The target was a Fis family transcriptional regulator from Shewanella.

Target sequence: MRKSDKKIENTIRMVLTEVCERLKGEVVGFEWLTHKVNFNNVNQTLTITFMFDSFASLRSAKAALKTDEMAKEAANALAKQNIHLKNFVKQCHFDTDERNG

Starting nanobody, numbered sequentially along the chain: EVQLLESGGGEVQPGGSLRLSCAASGFTISNRLMSWYRQAPGKQREWVSTIFDDDYAQYAESVKGRFTISRDNAKNTLYLQMSSLRAEDTAVYYCATRDNPDPSEIGRGPDYWGQGTLVTVKP

Co-folded model of the target and the binder:
């Protein structure tokens, strides 16, 4: 990993940690997030998956358009650090580890 | 068996400093995300700080600039250096970690907790 890549990774982790902690207080059922990036093309390849505790809380957040607001908030926070997601609607995902038995 | 044992808590005057330690056994801290949480009386447990496997550190806004997380891999021990302490820092402080850490995961809750160590900042 190049030094410039490490600085970008640290920036992503900083921004997403702040976003994550804020959203835990605002969105019922949101628990944590994960990210992936190709450092050769950060703006197009950075993806964020927001993890919910259950299908029920995820469905409620989607119905209330809170998932749209979560994606916008992450995109805006990243933009303040000069990371401009090319298409944040496609780059943000929402999921849960819950399994229907 | 994973065990985490916090120490170093106590009473301190406002503006004072304290260093908390967390001795880990049953695993190697060098390849894990290690965190500090705290719980004030009557409040929910809140995240304080995390150190990643590459030593990158993150802090809650309320403690930025006053607290420093670190570790000594040779001693398998996590530290929290607290300075400029305030009354609102009074809490039981917990060392915590997660099974199967993934550095791409942010904010995921811990699987293991220590017993906690009490920090009291006198009014």
């Amino acid at each position: 990993m190049r030094k410039s890549d490490k600085k970008i990774e640290n920036t992503i982790r900083m921004v997403l940690t702040e976003v994550c902690e804020r959203l835990k207080g605002e969105v019922v059922g949101f628990e944590w997030l994960t990210h992936k990036v190709n450092f050769n093309n950060v703006n197009q390849t950075l993806t964020i998956t927001f993890m919910f505790d259950s299908f029920a809380s995820l469905r409620s957040a989607k119905a209330a358009l809170k998932t749209d607001e979560m994606a916008k908030e992450a995109a805006n926070a990243l933009a303040k650090q000069n990371i401009h997601l090319k298409n944040f609607v496609k780059q943000c995902h929402f999921d849960t580890d819950e399994r229907n038995g | 068996e994973v065990q985490l044992l916090e120490s170093g808590g106590g009473e301190v005057q406002p503006g004072g400093s304290l260093r908390l330690s967390c001795a880990a056994s049953g695993f190697t801290i060098s390849n894990r995300l290690m965190s500090w949480y705290r719980q004030a009386p009557g409040k929910q447990r809140e995240w304080v700080s995390t150190i990643f496997d590459d030593d990158y550190a993150q802090y809650a806004e309320s403690v930025k600039g006053r607290f420093t997380i670190s570790r000594d891999n040779a001693k398998n021990t996590l530290y929290l250096q607290m300075s400029s302490l305030r009354a609102e820092d009074t809490a039981v402080y917990y060392c915590a970690t997660r099974d199967n850490p993934d550095p791409s995961e942010i904010g995921r809750g811990p699987d293991y907790w220590g017993q906690g160590t009490l920090v009291t900042v006198k009014p």

All structures and outcomes were computed predictions, and none was measured experimentally.

The first trial, Y56->W + R108->S, scored far below the starting design. In the binder's CDR2, Y56 had rested against target N10 and R13 and hydrogen-bonded to the N10 backbone, while R108 in CDR3 had lain against target W32 and formed a salt bridge with D97. The variant could not be placed reliably on the target, and the cost of each swap remained unknown.

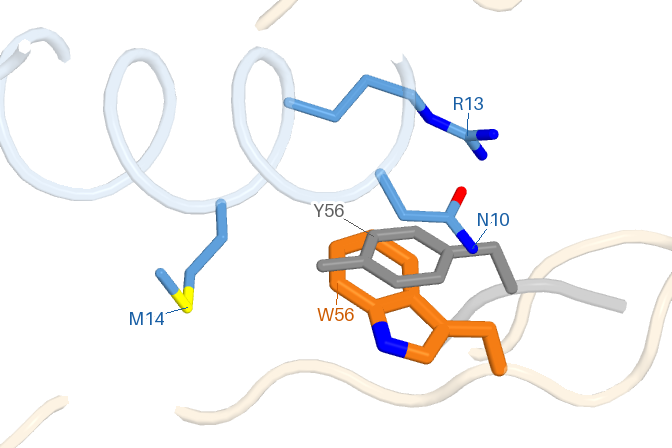
Y56->W is shown near target N10, R13 and M14, with the old side chain gray, the new one orange and target residues blue. Only one of the repeated predictions is pictured each time, with dashes for its possible hydrogen bonds; the text goes by what most predictions agree on, which may be fewer bonds.

Predicted affinity decreased sharply with I106->R in CDR3. The isoleucine had nestled among target R13, L16, T17 and L33, pairing its backbone with that of L33. No dependable binding mode emerged for the variant, probably because a long, charged side chain was unsuited to a largely nonpolar site flanked by another arginine.

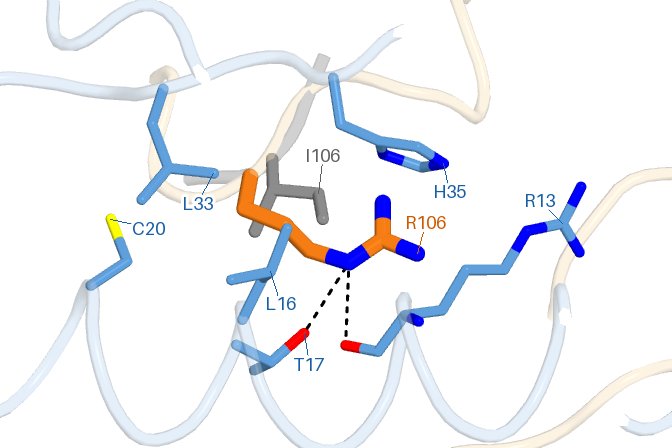
I106->R is shown among target R13, L16, T17, C20, L33 and H35.

The pair G107->Y + R108->I was predicted to be highly damaging. The backbone of binder G107 had hydrogen-bonded to target K24, and R108 had supplied the charge opposite target D97. Added bulk, reduced flexibility or lost charge could each have mattered, but the modelled complex was too uncertain to distinguish them.

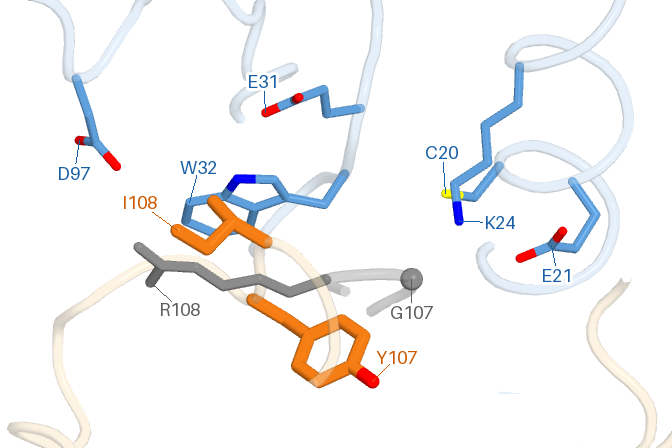
G107->Y + R108->I is overlaid on the earlier pose, with target C20, E21, K24, E31, W32 and D97.

With S104->M + G107->K, the nanobody scored far below the starting design. Binder S104 in CDR3 had hydrogen-bonded to the target strand at T34 and H35, using both its backbone and its hydroxyl. Methionine is larger and lacks that hydroxyl, although two simultaneous swaps and no trustworthy placement left the cause open.

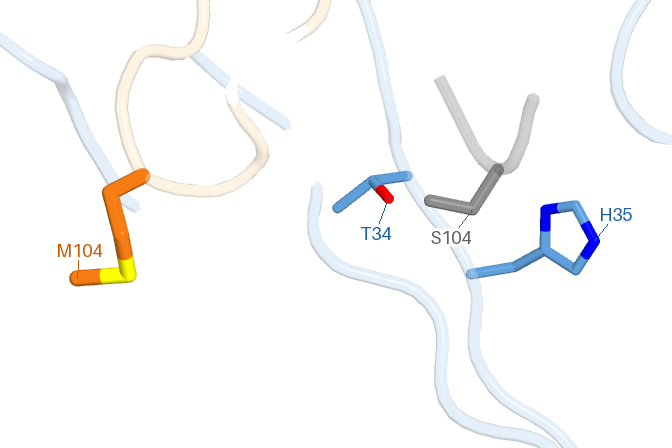
S104->M is overlaid on the earlier pose beside target T34 and H35.

The CDR2 swap Q58->F was predicted to be tolerated, with essentially no change. Glutamine had leaned on target T17, whereas phenylalanine lay against R13 and M14. Meanwhile, binder Y56 lost its hydrogen bond to target N10 and its contact with R13, so gains and losses may have cancelled. The swap was not kept.

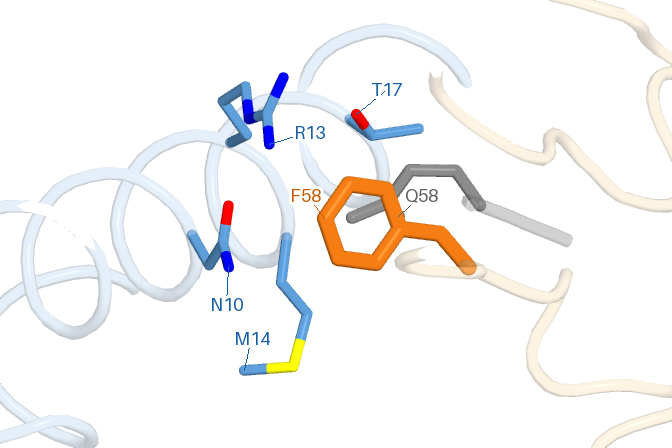
Q58->F is shown with target N10, R13, M14 and T17.

Next, S104->T + E105->Q greatly increased predicted affinity, and this variant became the working design. T104 retained the hydrogen bonds to target T34 and H35, and Q105 lay against target W32 as glutamate had. Elsewhere, binder D54 came near the like-charged target E9, and binder I106 lost contact with target R13. These contacts did not explain the gain. Threonine's preference for extended backbones or the removal of a negative charge may have helped, but neither swap was tested alone.

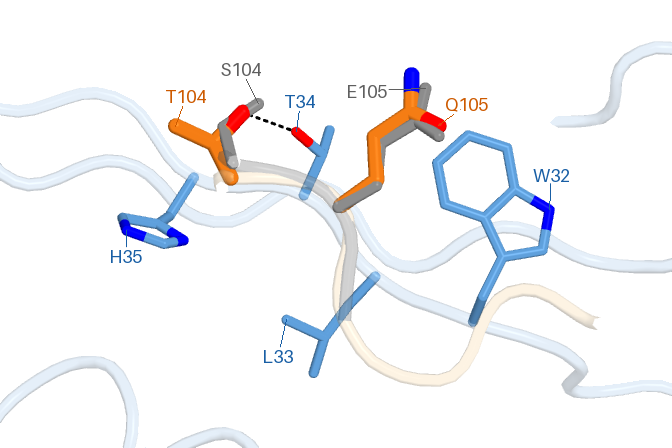
S104->T + E105->Q is shown along target W32, L33, T34 and H35.

The CDR2 combination D54->Y + Q58->H scored far below the working design. Y54 still touched target K6 but could not reproduce aspartate's salt bridges with K6 and R13. Binder Q58, which in the working design hydrogen-bonded to target T17 and the R13 backbone, gave way to a histidine that contacted R13 and M14 and bonded to the M14 backbone. Binder Y56 also lost its bond to target N10, adding another possible cause.

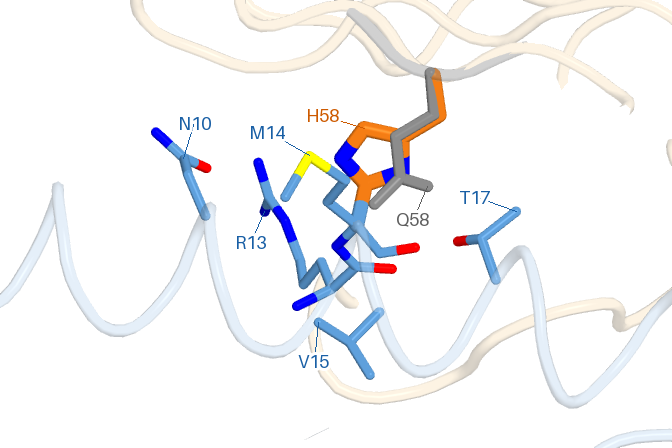
Q58->H is shown with target N10, R13, M14, V15 and T17, with the old binder superimposed on the new pose.

On its own, Y56->L was predicted to be severely damaging. Leucine still contacted target N10 and R13 and also reached M14, but it could not hydrogen-bond to the N10 backbone. Nonpolar contact alone therefore seemed a poor substitute for tyrosine's ring and hydroxyl.

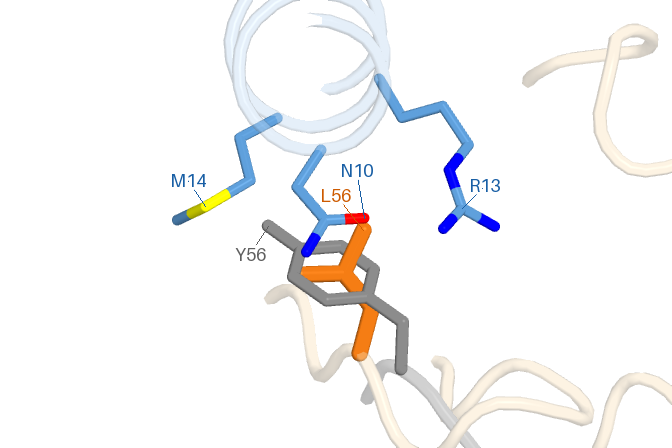
Y56->L is shown beside target N10, R13 and M14.

Predicted affinity was about unchanged by A57->T + P103->S, and the pair was not carried forward. Neither residue at CDR2 position 57 engaged the target consistently. In CDR3, proline had only grazed target R13, and serine only grazed E9, R13 and H35, as might be expected at the margin of an interface.

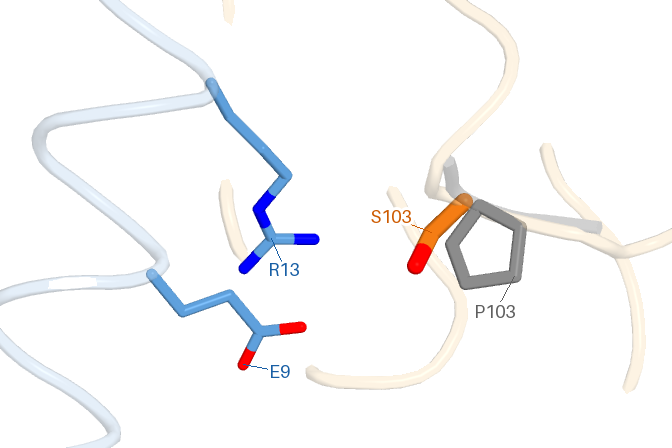
P103->S is shown near target E9 and R13.

The variant G107->S + R108->I scored far below the working design. The binder shifted, with S107 merely brushing target C20, E31 and W32 and I108 settling against target C20, K24 and E31. The backbone bond to target K24 and the salt bridge with D97 disappeared, as did the bond from the side chain of binder T104 to target T34. The new contacts apparently could not compensate.

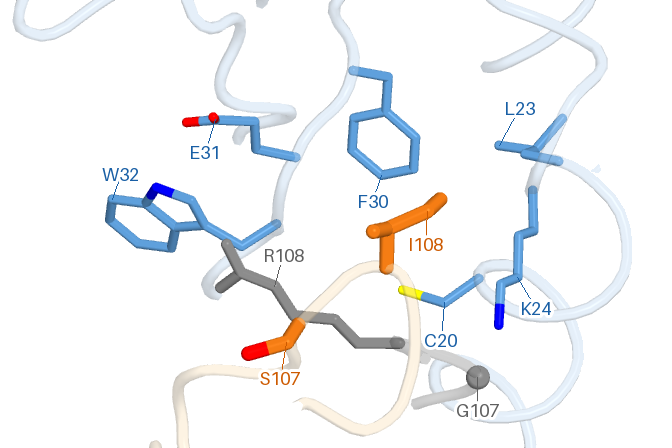
G107->S + R108->I is shown with target C20, L23, K24, F30, E31 and W32, with the old binder superimposed on the new pose.

R108->Y alone brought a large decrease in predicted affinity. Tyrosine preserved the contact with target W32 but lost the salt bridge with D97. In the binder framework, K64 gained a salt bridge with target E18, while binder E61 brought a like charge close to that same residue. The result suggested that position 108 was valuable for its positive charge as well as its contact surface.

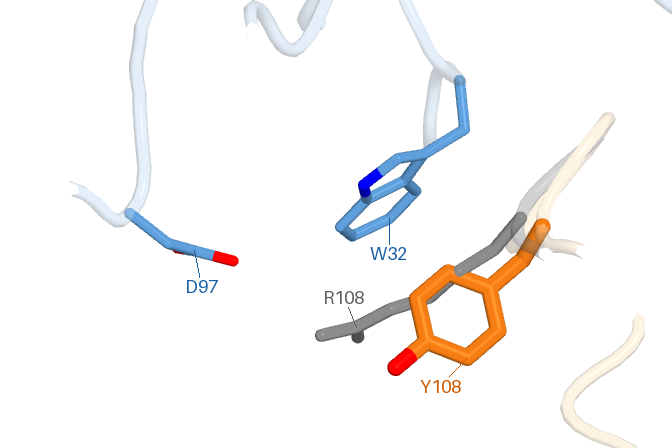
R108->Y is shown with target W32 and D97.

Together, Q58->F + T104->G were predicted to be very damaging. F58 covered target R13, M14 and T17, but binder Y56 again lost its bond to target N10 and its contact with R13. G104 kept the backbone bonds to target H35 while giving up its packing there and the bonds to T34. Since Q58->F had been neutral earlier, glycine was the likelier cause, though that comparison came from a different background.

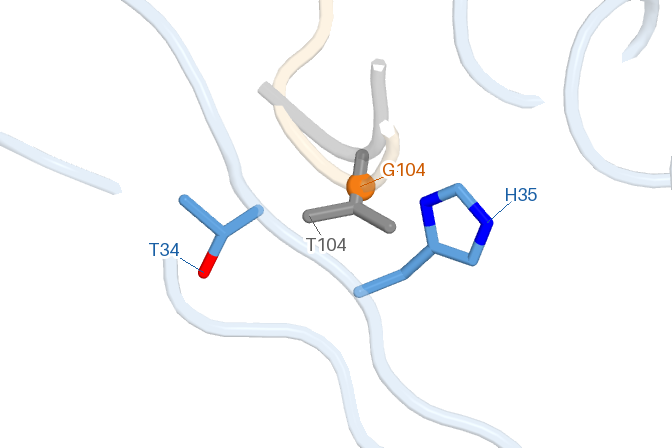
T104->G is shown beside target T34 and H35.

The single swap D54->P scored far below the working design. Proline made no lasting target contact, removing this position's salt bridges with target K6 and R13. Binder D53 took up a bridge with K6, but binder Y56 exchanged its bond to target N10 and its contact with R13 for contact with M14. Both the lost charge and a reshaped CDR2 plausibly contributed.

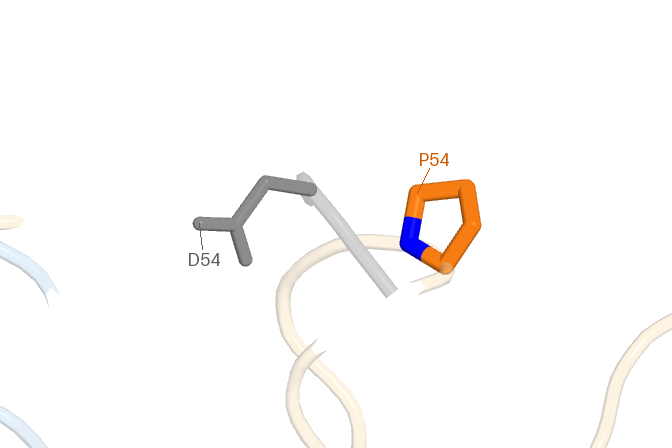
D54->P is shown with the old binder superimposed on the new pose and no target residue near enough to draw.

Predicted affinity decreased with G107->K, though less steeply than in the preceding trial. Lysine reached target C20 and E21 and formed a salt bridge with E21, and binder T104 gained a bond to the target H35 backbone. However, glycine's backbone bond to target K24 was gone. That bond, or the loop shape that glycine allowed, appeared to be worth more than the added charge pair.

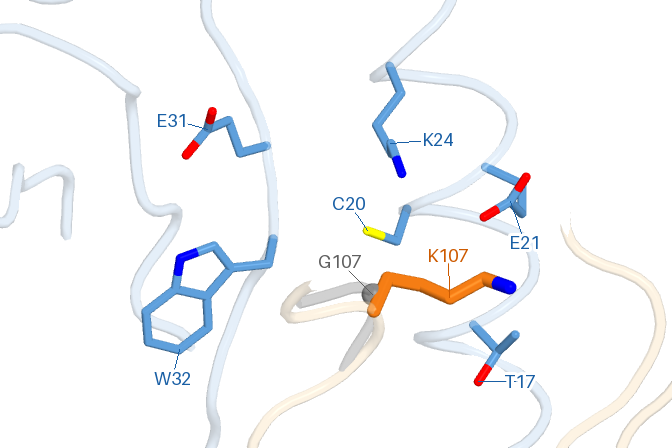
G107->K is shown among target T17, C20, E21, K24, E31 and W32.

In CDR2, F52->D + Y56->D was predicted to be strongly damaging. Both aromatic rings had lain against target R13, and neither aspartate maintained any target contact. Binder D54 also lost its salt bridge with R13, and binder Q58 no longer rested on target T17. Despite its positive charge, R13 seemed better served by rings along its side chain than by a cluster of acids.

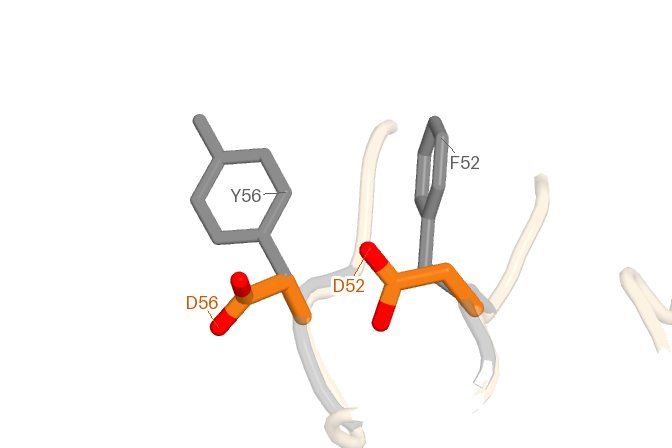
F52->D + Y56->D is shown with the old binder superimposed on the new pose and no target residue within drawing range.

The trial of Y56->H + G107->I scored far below the working design. The binder adopted a different pose, in which H56 had no stable partner. I107 took over the site of binder I106, contacting target R13, L16, T17 and L33 and pairing with the L33 backbone. This suggested that a second isoleucine could pull CDR3 out of register, although its effect was not separated from the loss of tyrosine.

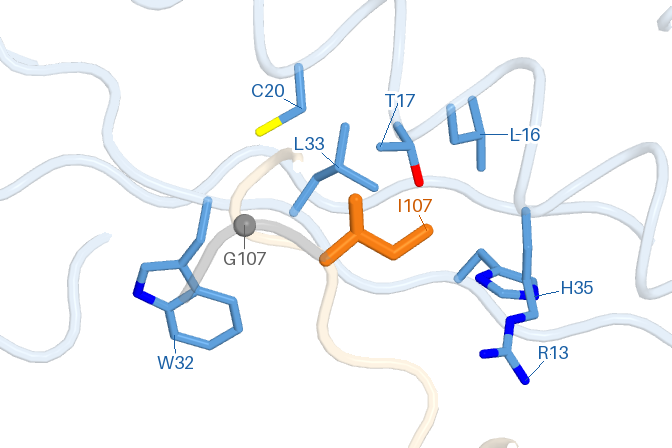
G107->I is shown with target R13, L16, T17, C20, W32, L33 and H35.

F52->Y + P103->S was predicted to be advantageous, and both swaps entered the working design. Y52 lay against target R13 as phenylalanine had, and S103 made only glancing contact with target E9, R13 and H35, so the contacts offered no clear explanation. The earlier neutral pair containing P103->S pointed toward tyrosine, with its more polar ring, but did not establish it as the cause.

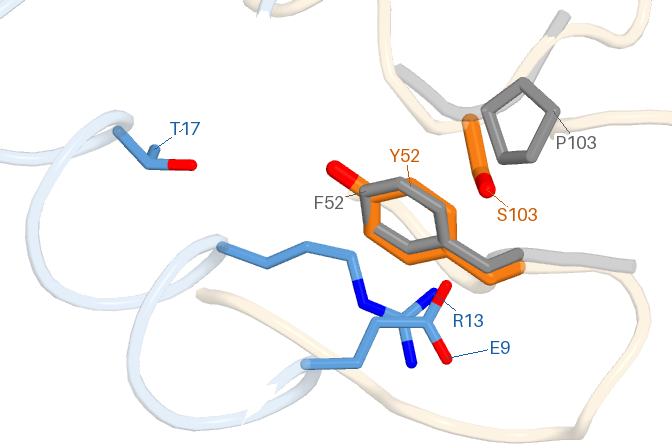
F52->Y + P103->S is shown near target E9, R13 and T17.

With Q58->L, the nanobody scored above the updated working design, and the swap was retained. Leucine traded glutamine's hydrogen bonds for contact across target R13, M14 and T17. Binder K64 gained a salt bridge with target E18, and binder I106 gained contact with target H35. Unlike the variants carrying phenylalanine or histidine here, this one preserved the contacts of binder Y56, suggesting that leucine covered the helix without disturbing its neighbor.

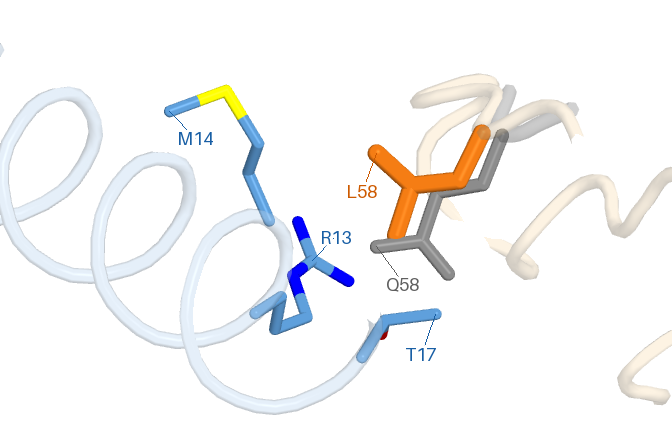
Q58->L is shown against target R13, M14 and T17.

The best design overall thus carried F52->Y + Q58->L + P103->S + S104->T + E105->Q. It scored far above the starting nanobody, and its interface was predicted with confidence.

Final sequence: EVQLLESGGGEVQPGGSLRLSCAASGFTISNRLMSWYRQAPGKQREWVSTIYDDDYALYAESVKGRFTISRDNAKNTLYLQMSSLRAEDTAVYYCATRDNPDSTQIGRGPDYWGQGTLVTVKP

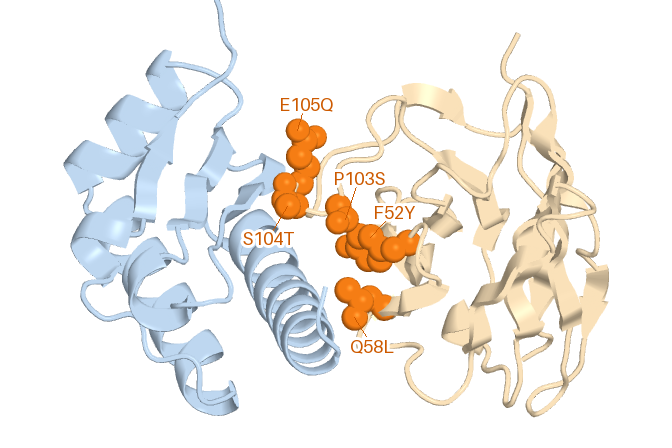
The whole final complex is shown with the target pale blue, the binder pale orange and the side chains that differ from the start as orange spheres.

Taken together, the predictions favored a binder that paired CDR3 with the target strand from W32 to H35 and covered the adjacent helix with CDR2. In CDR3, they favored threonine at 104, bonded to target T34 and H35, in combination with neutral glutamine at 105 against target W32. They also favored nonpolar isoleucine at 106 between helix and strand, glycine at 107 with its backbone bond to target K24, and arginine at 108 to engage both target W32 and D97.

In CDR2, the preferred arrangement was an aromatic ring at 52 against target R13, aspartate at 54 bridging target K6 and R13, tyrosine at 56 bonded to the target N10 backbone, and a medium-sized aliphatic side chain at 58. Framework W47, against target T17 and E21, and framework K64, opposite target E18, completed the modelled interface but were never varied. Binder positions 57 and 103 made little or no contact.

The predictions argued against a charge at binder position 106, larger residues at 107, removal of the charges at 54 and 108, and replacement of the CDR2 rings with acids, although some of this evidence came from paired swaps. Additional contacts were generally not enough to raise predicted affinity when they displaced the salt bridges or the hydrogen bonds made by binder positions 56, 104 and 107.